# Nanobody mutations against a DUF2190 family protein

The target was a DUF2190 family protein from Stomatobaculum longum.

Target sequence: MTAMYEMRGEALDYKNETSADIKAGDIVTLGNKRIAVAGSDIDKNEVGAVHVTGVFAMPKKTASDVIAMGVPLFWDATGIALSGTVEAGYAAAASKAGELTVKVKLVG

Starting nanobody, numbered sequentially along the chain: QVQLQESGGGLVQPGGSLRLSCAASGSLSNFVILGWYRQAPGKQRELVAAIFLDGSTDYADSVKGRFTISRDNAKNTVYLQMNSLKPEDTAVYYCTALAMRNLPEYWGQGTQVTVSS

Co-folded model of the target and the binder:
């Protein structure tokens, strides 16, 4: 047997190794591959929980993007983009051109 | 509570220029998106230009090459430089901001721009 059940995995322990405190609701990156959302404040060098499931409103990187429900989404530093290397999830609802946010369903 | 105050609107001839200003009551670093929208009579509001915290910009196709969004962090002010104005640019222009915390959207009261010969 090469795998054993550990937990449901809706939230993960995350150690804040950055130079700044993390606030609840902040977006963090996991290995520059995907995002999670801080479930609480996580001071420097502390461990806290980050959400890897759920639906969250996030800013669009390009406000003019038209995003249909289900479209794959990526995180680009300060906003959600239609392409990139850091996975955010997919659109939980459509976002019209000129709307500043999109509802993102995290992949987890 | 954030306040956005627009200025610089007015009447201008086709081919002319105007510069809109939007003064924010707090630091621009508190906003992930700052932008300009416009609404002509009987039309839906549309995005004109946006500037992001990282300095990147986004423009409506109808204004690319003619309009430039910029900001002055020291003055907490966002600008829209509008060149080569056309009658189709006639609208009320609104300054908008999306705050970083909890993502509330703030809007100014609007400033009228009229392009007419």
């Amino acid at each position: 047997m090469t795998a054993m059940y550990e937990m449901r995995g809706e939230a993960l322990d995350y150690k804040n190794e950055t130079s700044a405190d993390i606030k609840a609701g902040d977006i963090v990156t996991l290995g520059n591959k995907r995002i999670a959302v801080a479930g609480s404040d996580i001071d420097k060098n502390e461990v806290g929980a980050v959400h890897v499931t759920g639906v969250f409103a996030m800013p669009k990187k390009t406000a003019s993007d038209v995003i249909a429900m289900g479209v794959p989404l990526f995180w680009d530093a300060t906003g959600i983009a239609l392409s990139g290397t850091v996975e955010a999830g997919y659109a939980a609802a459509a976002s019209k051109a000129g709307e500043l946010t999109v509802k993102v369903k995290l992949v987890g | 509570q954030v306040q956005l105050q627009e200025s610089g609107g007015g009447l201008v001839q086709p081919g002319g220029s105007l510069r809109l200003s939007c003064a924010a009551s707090g630091s621009l670093s508190n906003f992930v998106i700052l932008g300009w929208y416009r609404q002509a009579p009987g039309k839906q509001r549309e995005l004109v230009a946006a500037i992001f915290l990282d300095g990147s910009t986004d423009y409506a196709d109808s204004v690319k090459g003619r309009f430039t969004i910029s900001r002055d962090n020291a003055k907490n002010t966002v600008y829209l430089q509008m060149n080569s104005l056309k009658p189709e640019d006639t609208a009320v222009y609104y300054c908008t901001a999306l705050a970083m915390r909890n993502l509330p959207e703030y809007w100014g009261q609007g400033t009228q721009v009229t392009v007419s010969s």

All structures and binding outcomes described here were predicted by computation, and none was measured in an experiment.

## T96R

Mutation T96R, in CDR3, gave stronger predicted binding than the starting design. Thr96 had made no consistent contact with the target, whereas Arg96 hydrogen-bonded to the backbone of target Gly98 and lay against target Leu100. Binder Tyr37 and Glu105 meanwhile lost their packing with Leu100. Arginine can offer both a long aliphatic stem and a hydrogen-bond donor, but this exchange of contacts did not establish the cause of the gain. The variant became the template for further mutations.

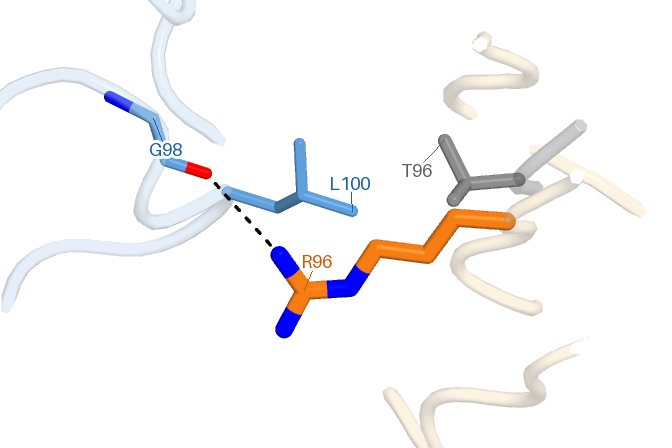
T96R is shown near target Gly98 and Leu100, with the old side chain in gray, the new one in orange and target residues in blue. In every panel, a dashed line is a polar contact in that particular model; only those that persist from model to model count as bonds in the text.

## L98I

L98I, also in CDR3, was strongly disfavored by the calculation. Binder Leu98 had rested against target Pro59, Leu100 and Thr101, and with isoleucine the complex could no longer be modelled reliably. The two residues are equally large, but isoleucine branches closer to the backbone, so the site probably depended on shape as well as hydrophobicity. Leu98 was retained.

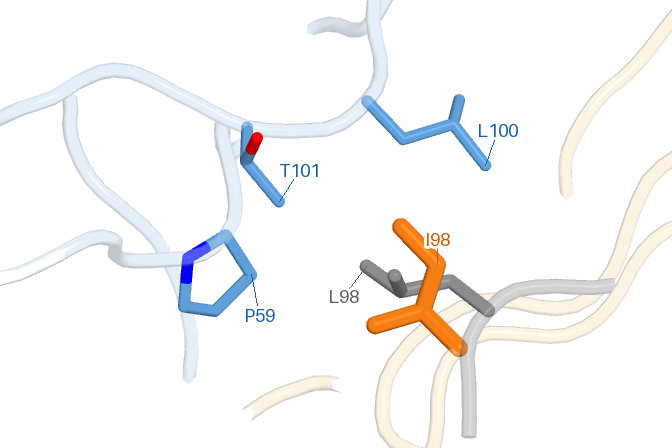
L98I is shown with target Pro59, Leu100 and Thr101.

## I33Y

Predicted binding was much weaker with the CDR1 mutation I33Y. Binder Ile33 had packed against target Leu100, while the tyrosine variant yielded no dependable binding geometry. A bulky ring with a polar tip may have been a poor substitute for a compact aliphatic side chain beside this leucine. The template was unchanged.

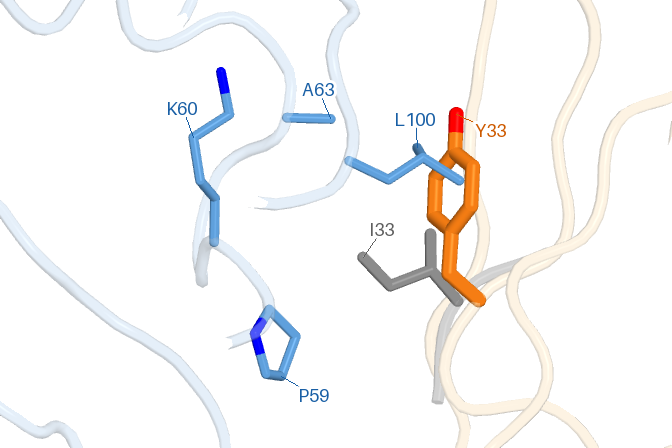
I33Y is shown with target Pro59, Lys60, Ala63 and Leu100.

## L103H

The calculation heavily disfavored L103H in CDR3. Binder Leu103 had covered target Ala57, Met58 and Pro59, a largely nonpolar stretch of strand. The histidine variant could not be placed on the target with confidence, possibly because a flat, polar imidazole matched that surface poorly. The mutation was dropped.

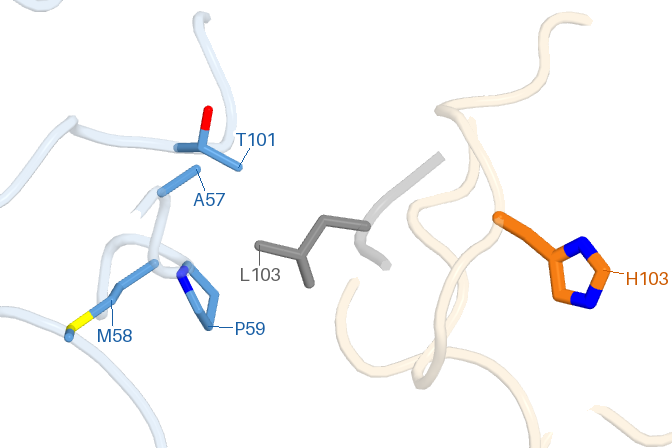
L103H is shown with target Ala57, Met58, Pro59 and Thr101, with the variant superimposed on the earlier design's pose.

## D58M

D58M, in CDR2, greatly weakened predicted binding. Binder Asp58 had formed hydrogen bonds to the backbone of target Ala63 and Ser64, and to the Ser64 side chain. A short carboxylate is well suited to accepting such bonds from a loop, and methionine cannot reproduce them. Their loss plausibly explained why no reliable complex emerged. Asp58 stayed in the template.

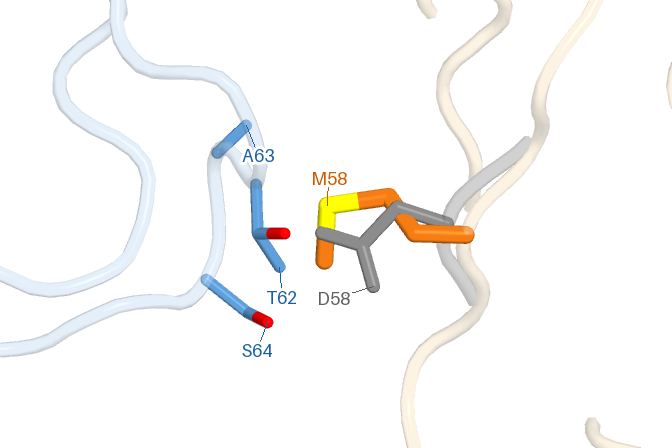
D58M is shown with target Thr62, Ala63 and Ser64, with the variant overlaid on the earlier design's pose.

## L53I and E105Q

Combining L53I in CDR2 with E105Q in CDR3 strengthened predicted binding. Binder Leu53 had lacked a stable contact, but Ile53 packed against target Thr78. The neighboring binder Phe52 left target Thr62 and gained contacts with Thr78 and Gly79. At position 105, the neutral glutamine only grazed target Leu100 and Thr101, as the glutamate had.

The new CDR2 packing and the removal of a negative charge were both possible contributors, and neither mutation was tested alone. Both were carried forward.

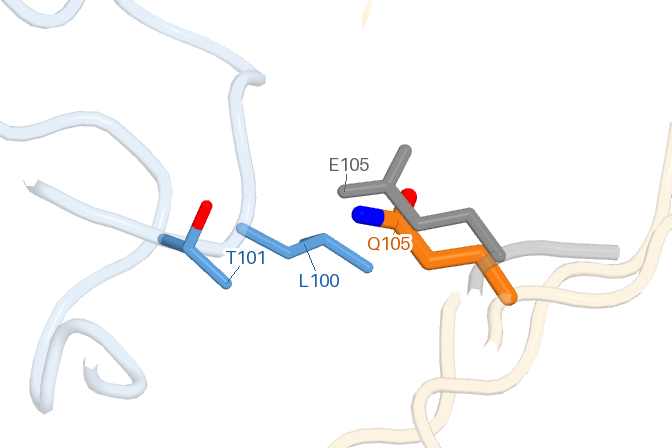
E105Q is shown with target Leu100 and Thr101.

## F52M

The CDR2 mutation F52M was favored by the calculation. Binder Phe52 had contacted target Lys61, Thr78 and Gly79. Met52 kept Lys61 and Thr78 but gave up Gly79, and binder Asp54 gained packing against Thr78. A slender, flexible side chain may have let the loop settle more comfortably than a rigid ring did. This variant became the new template.

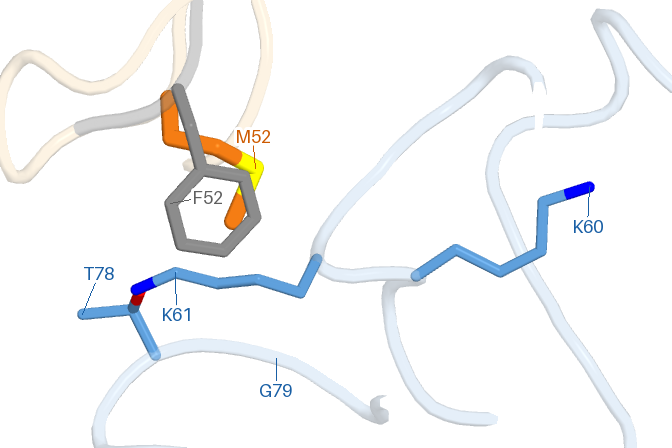
F52M is shown with target Lys60, Lys61, Thr78 and Gly79.

## D54Y

With D54Y in CDR2, predicted binding became weaker. Binder Asp54 had formed a salt bridge with target Lys61 and had both hydrogen-bonded to and packed against target Thr78. Tyr54 preserved only the packing, and binder Ile53 also lost its contact with Thr78. The aromatic surface apparently did not compensate for the missing charge pair and hydrogen bond, and Asp54 was kept.

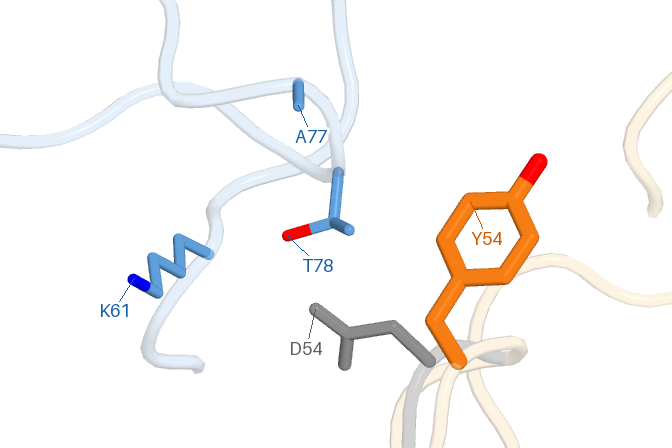
D54Y is shown with target Lys61, Ala77 and Thr78.

## R96H

R96H left predicted binding essentially unchanged. Binder His96 still lay against target Leu100 but lacked the hydrogen bond that arginine had made to the backbone of target Gly98. That bond therefore seemed to contribute little in this template, which kept Arg96.

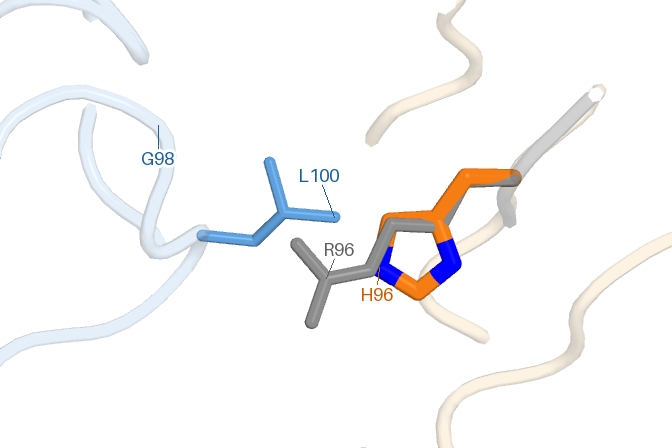
R96H is shown with target Gly98 and Leu100.

## R96S

R96S was neither favored nor disfavored by the calculation. The small serine made no persistent target contact, giving up both the Gly98 hydrogen bond and the Leu100 packing. Binder position 96 thus appeared tolerant in this template, and arginine's contacts did not account for its earlier advantage over threonine. Arg96 remained in place.

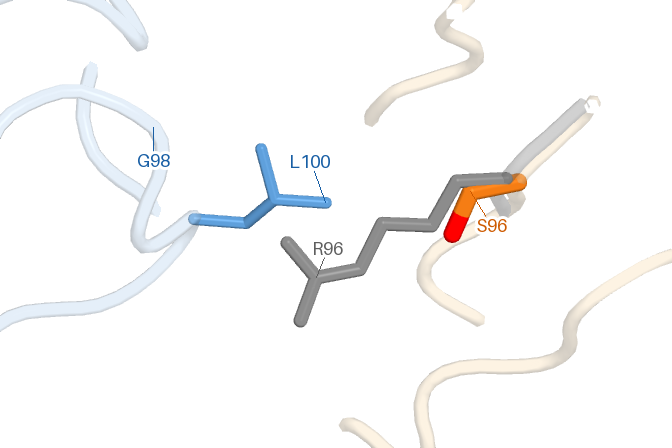
R96S is shown with target Gly98 and Leu100.

## Q105R

Q105R caused a large drop in predicted binding. Binder Gln105 had only brushed target Leu100 and Thr101, and Arg105 brushed Thr101 alone. Binder Arg96 lost its hydrogen bond to target Gly98, but the histidine and serine variants had lacked that bond without penalty. The contacts therefore did not explain the size of the effect. Repulsion or crowding between the two CDR3 arginines was one possibility. The mutation was not adopted.

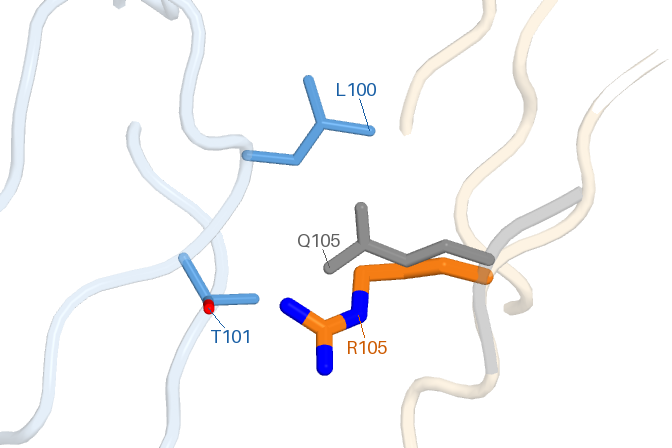
Q105R is shown with target Leu100 and Thr101.

## R101Q and L103F

The paired CDR3 mutations R101Q and L103F were disfavored by the calculation. Binder Arg101 had formed a salt bridge with target Asp26, whereas the uncharged Gln101 lay against target Lys23. Phe103 contacted target Ala57, Met58 and Pro59, just as leucine had. Elsewhere, binder Asp54 lost its packing with target Thr78.

The missing salt bridge was a plausible cause, but a poorer fit of the phenyl ring could not be excluded, since the mutations were made together. Neither was retained.

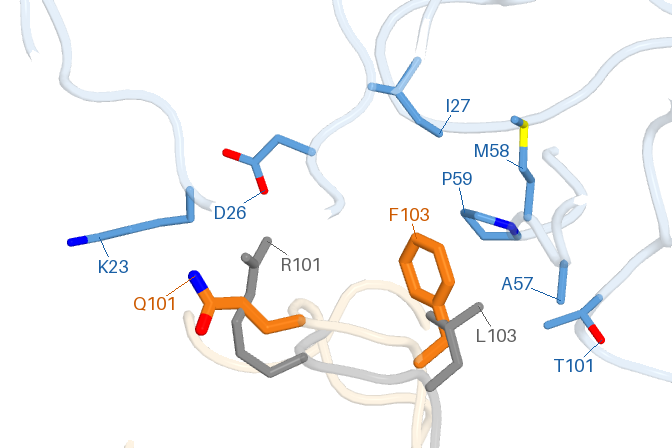
R101Q and L103F are shown with target Lys23, Asp26, Ile27, Ala57, Met58, Pro59 and Thr101.

## I33Y in the updated template

Introduced into the updated template, I33Y again made predicted binding much weaker. This time contacts could be assigned: binder Tyr33 kept isoleucine's contact with target Leu100 and also reached target Ala63. Touching more of the target did not help, and the contacts alone did not explain the loss. Both results were consistent with a space that suited isoleucine better than a large ring, and Ile33 was kept.

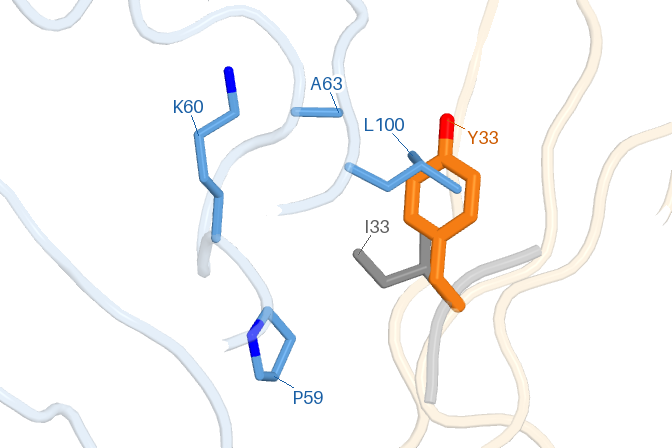
I33Y in the updated template is shown with target Pro59, Lys60, Ala63 and Leu100.

## I53V

Predicted binding was about the same after I53V in CDR2. Binder Val53 packed against target Thr78 as Ile53 had. Both residues are β-branched, and the extra carbon of isoleucine appeared unnecessary for this contact. The template retained Ile53.

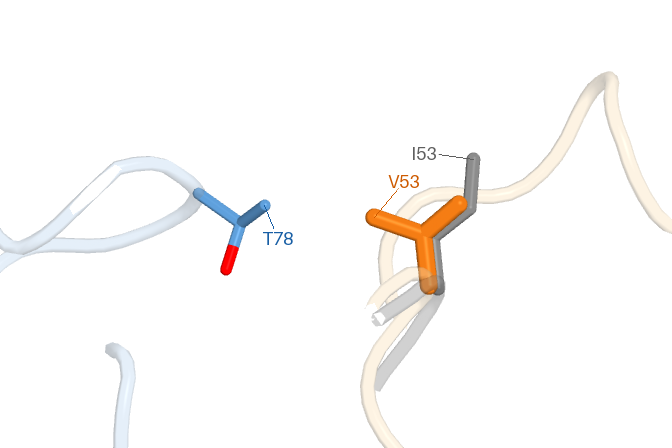
I53V is shown with target Thr78.

## S56D

The CDR2 mutation S56D made no appreciable difference to predicted binding. Binder Ser56 had been in marginal contact with target Lys61, while Asp56 packed against it and formed a salt bridge. Because that lysine already paired with binder Asp54, a second carboxylate may have gained too little to outweigh the cost of shedding water. Ser56 was kept.

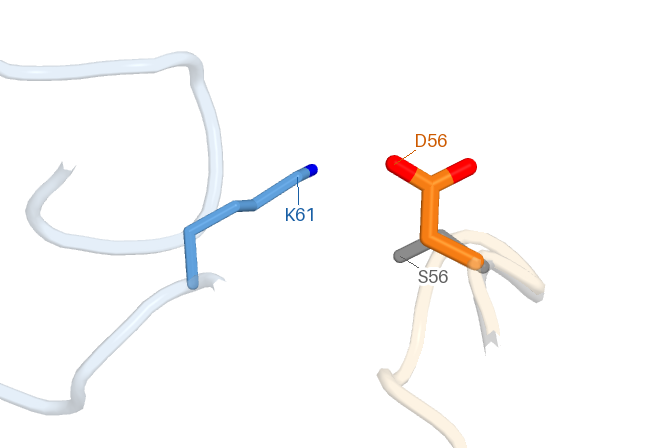
S56D is shown with target Lys61.

## S56E and D58Y

Together, the CDR2 mutations S56E and D58Y were sharply disfavored by the calculation, and the variant had no well-defined position on the target. Binder Ser56 had scarcely contacted target Lys61, but binder Asp58 had packed against target Thr62 and hydrogen-bonded to Ala63 and Ser64. Since D58M had been damaging by itself and an acidic residue had been tolerated at position 56, replacing Asp58 was the likelier cause, although neither mutation was isolated. Both were discarded.

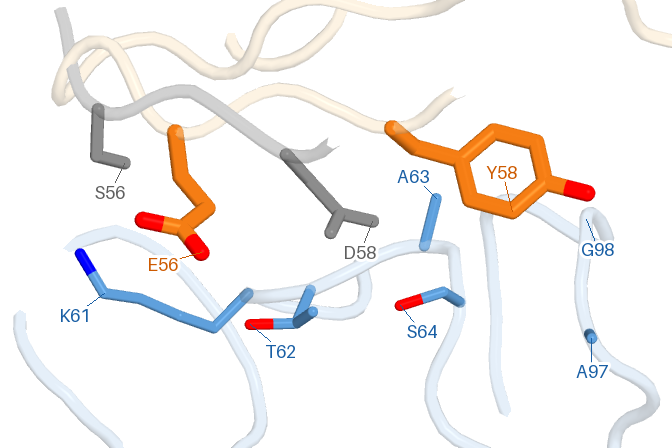
S56E and D58Y are shown with target Lys61, Thr62, Ala63, Ser64, Ala97 and Gly98.

## Final design

The best design overall carried F52M, L53I, T96R and E105Q. Its predicted binding was much stronger than that of the starting nanobody, and its interface was modelled with confidence.

Final sequence: QVQLQESGGGLVQPGGSLRLSCAASGSLSNFVILGWYRQAPGKQRELVAAIMIDGSTDYADSVKGRFTISRDNAKNTVYLQMNSLKPEDTAVYYCRALAMRNLPQYWGQGTQVTVSS

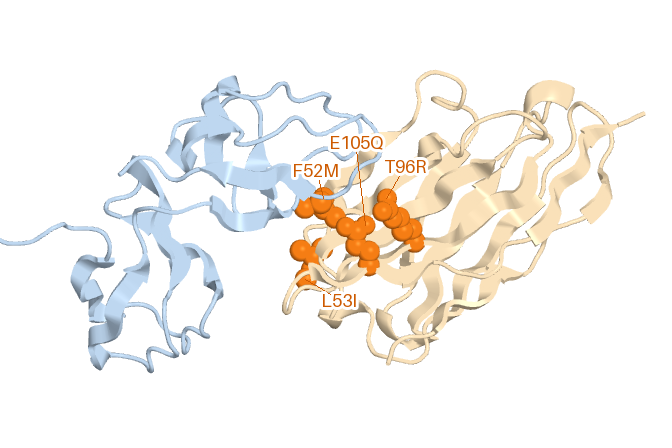
The whole final complex is shown with the target in pale blue, the binder in pale orange and the side chains that differ from the start as orange spheres.

## What the predictions favored at this target

The predictions favored aliphatic side chains of specific shape over target Ala57 to Pro59, Leu100 and Thr101. Binder Ile33, Leu98 and Leu103 supplied them, and tyrosine, isoleucine and histidine, respectively, were strongly disfavored. Binder Val32 and framework residues Tyr37 and Leu47 also contributed contacts but were never varied.

Around this core, the calculation favored a short carboxylate at binder position 58 for the target Ala63–Ser64 loop, and another at position 54 for Lys61 and Thr78. Binder Arg101 complemented target Asp26, although its contribution was not isolated. Near target Thr78, methionine was preferred to phenylalanine at binder position 52, and either isoleucine or valine served at position 53.

Binder position 96 accepted arginine, histidine or serine, and position 56 accepted serine or aspartate. The changes to avoid, according to the predictions, were reshaping the aliphatic core, replacing Asp54 or Asp58 with bulky uncharged residues, and placing arginine at position 105 while Arg96 was present.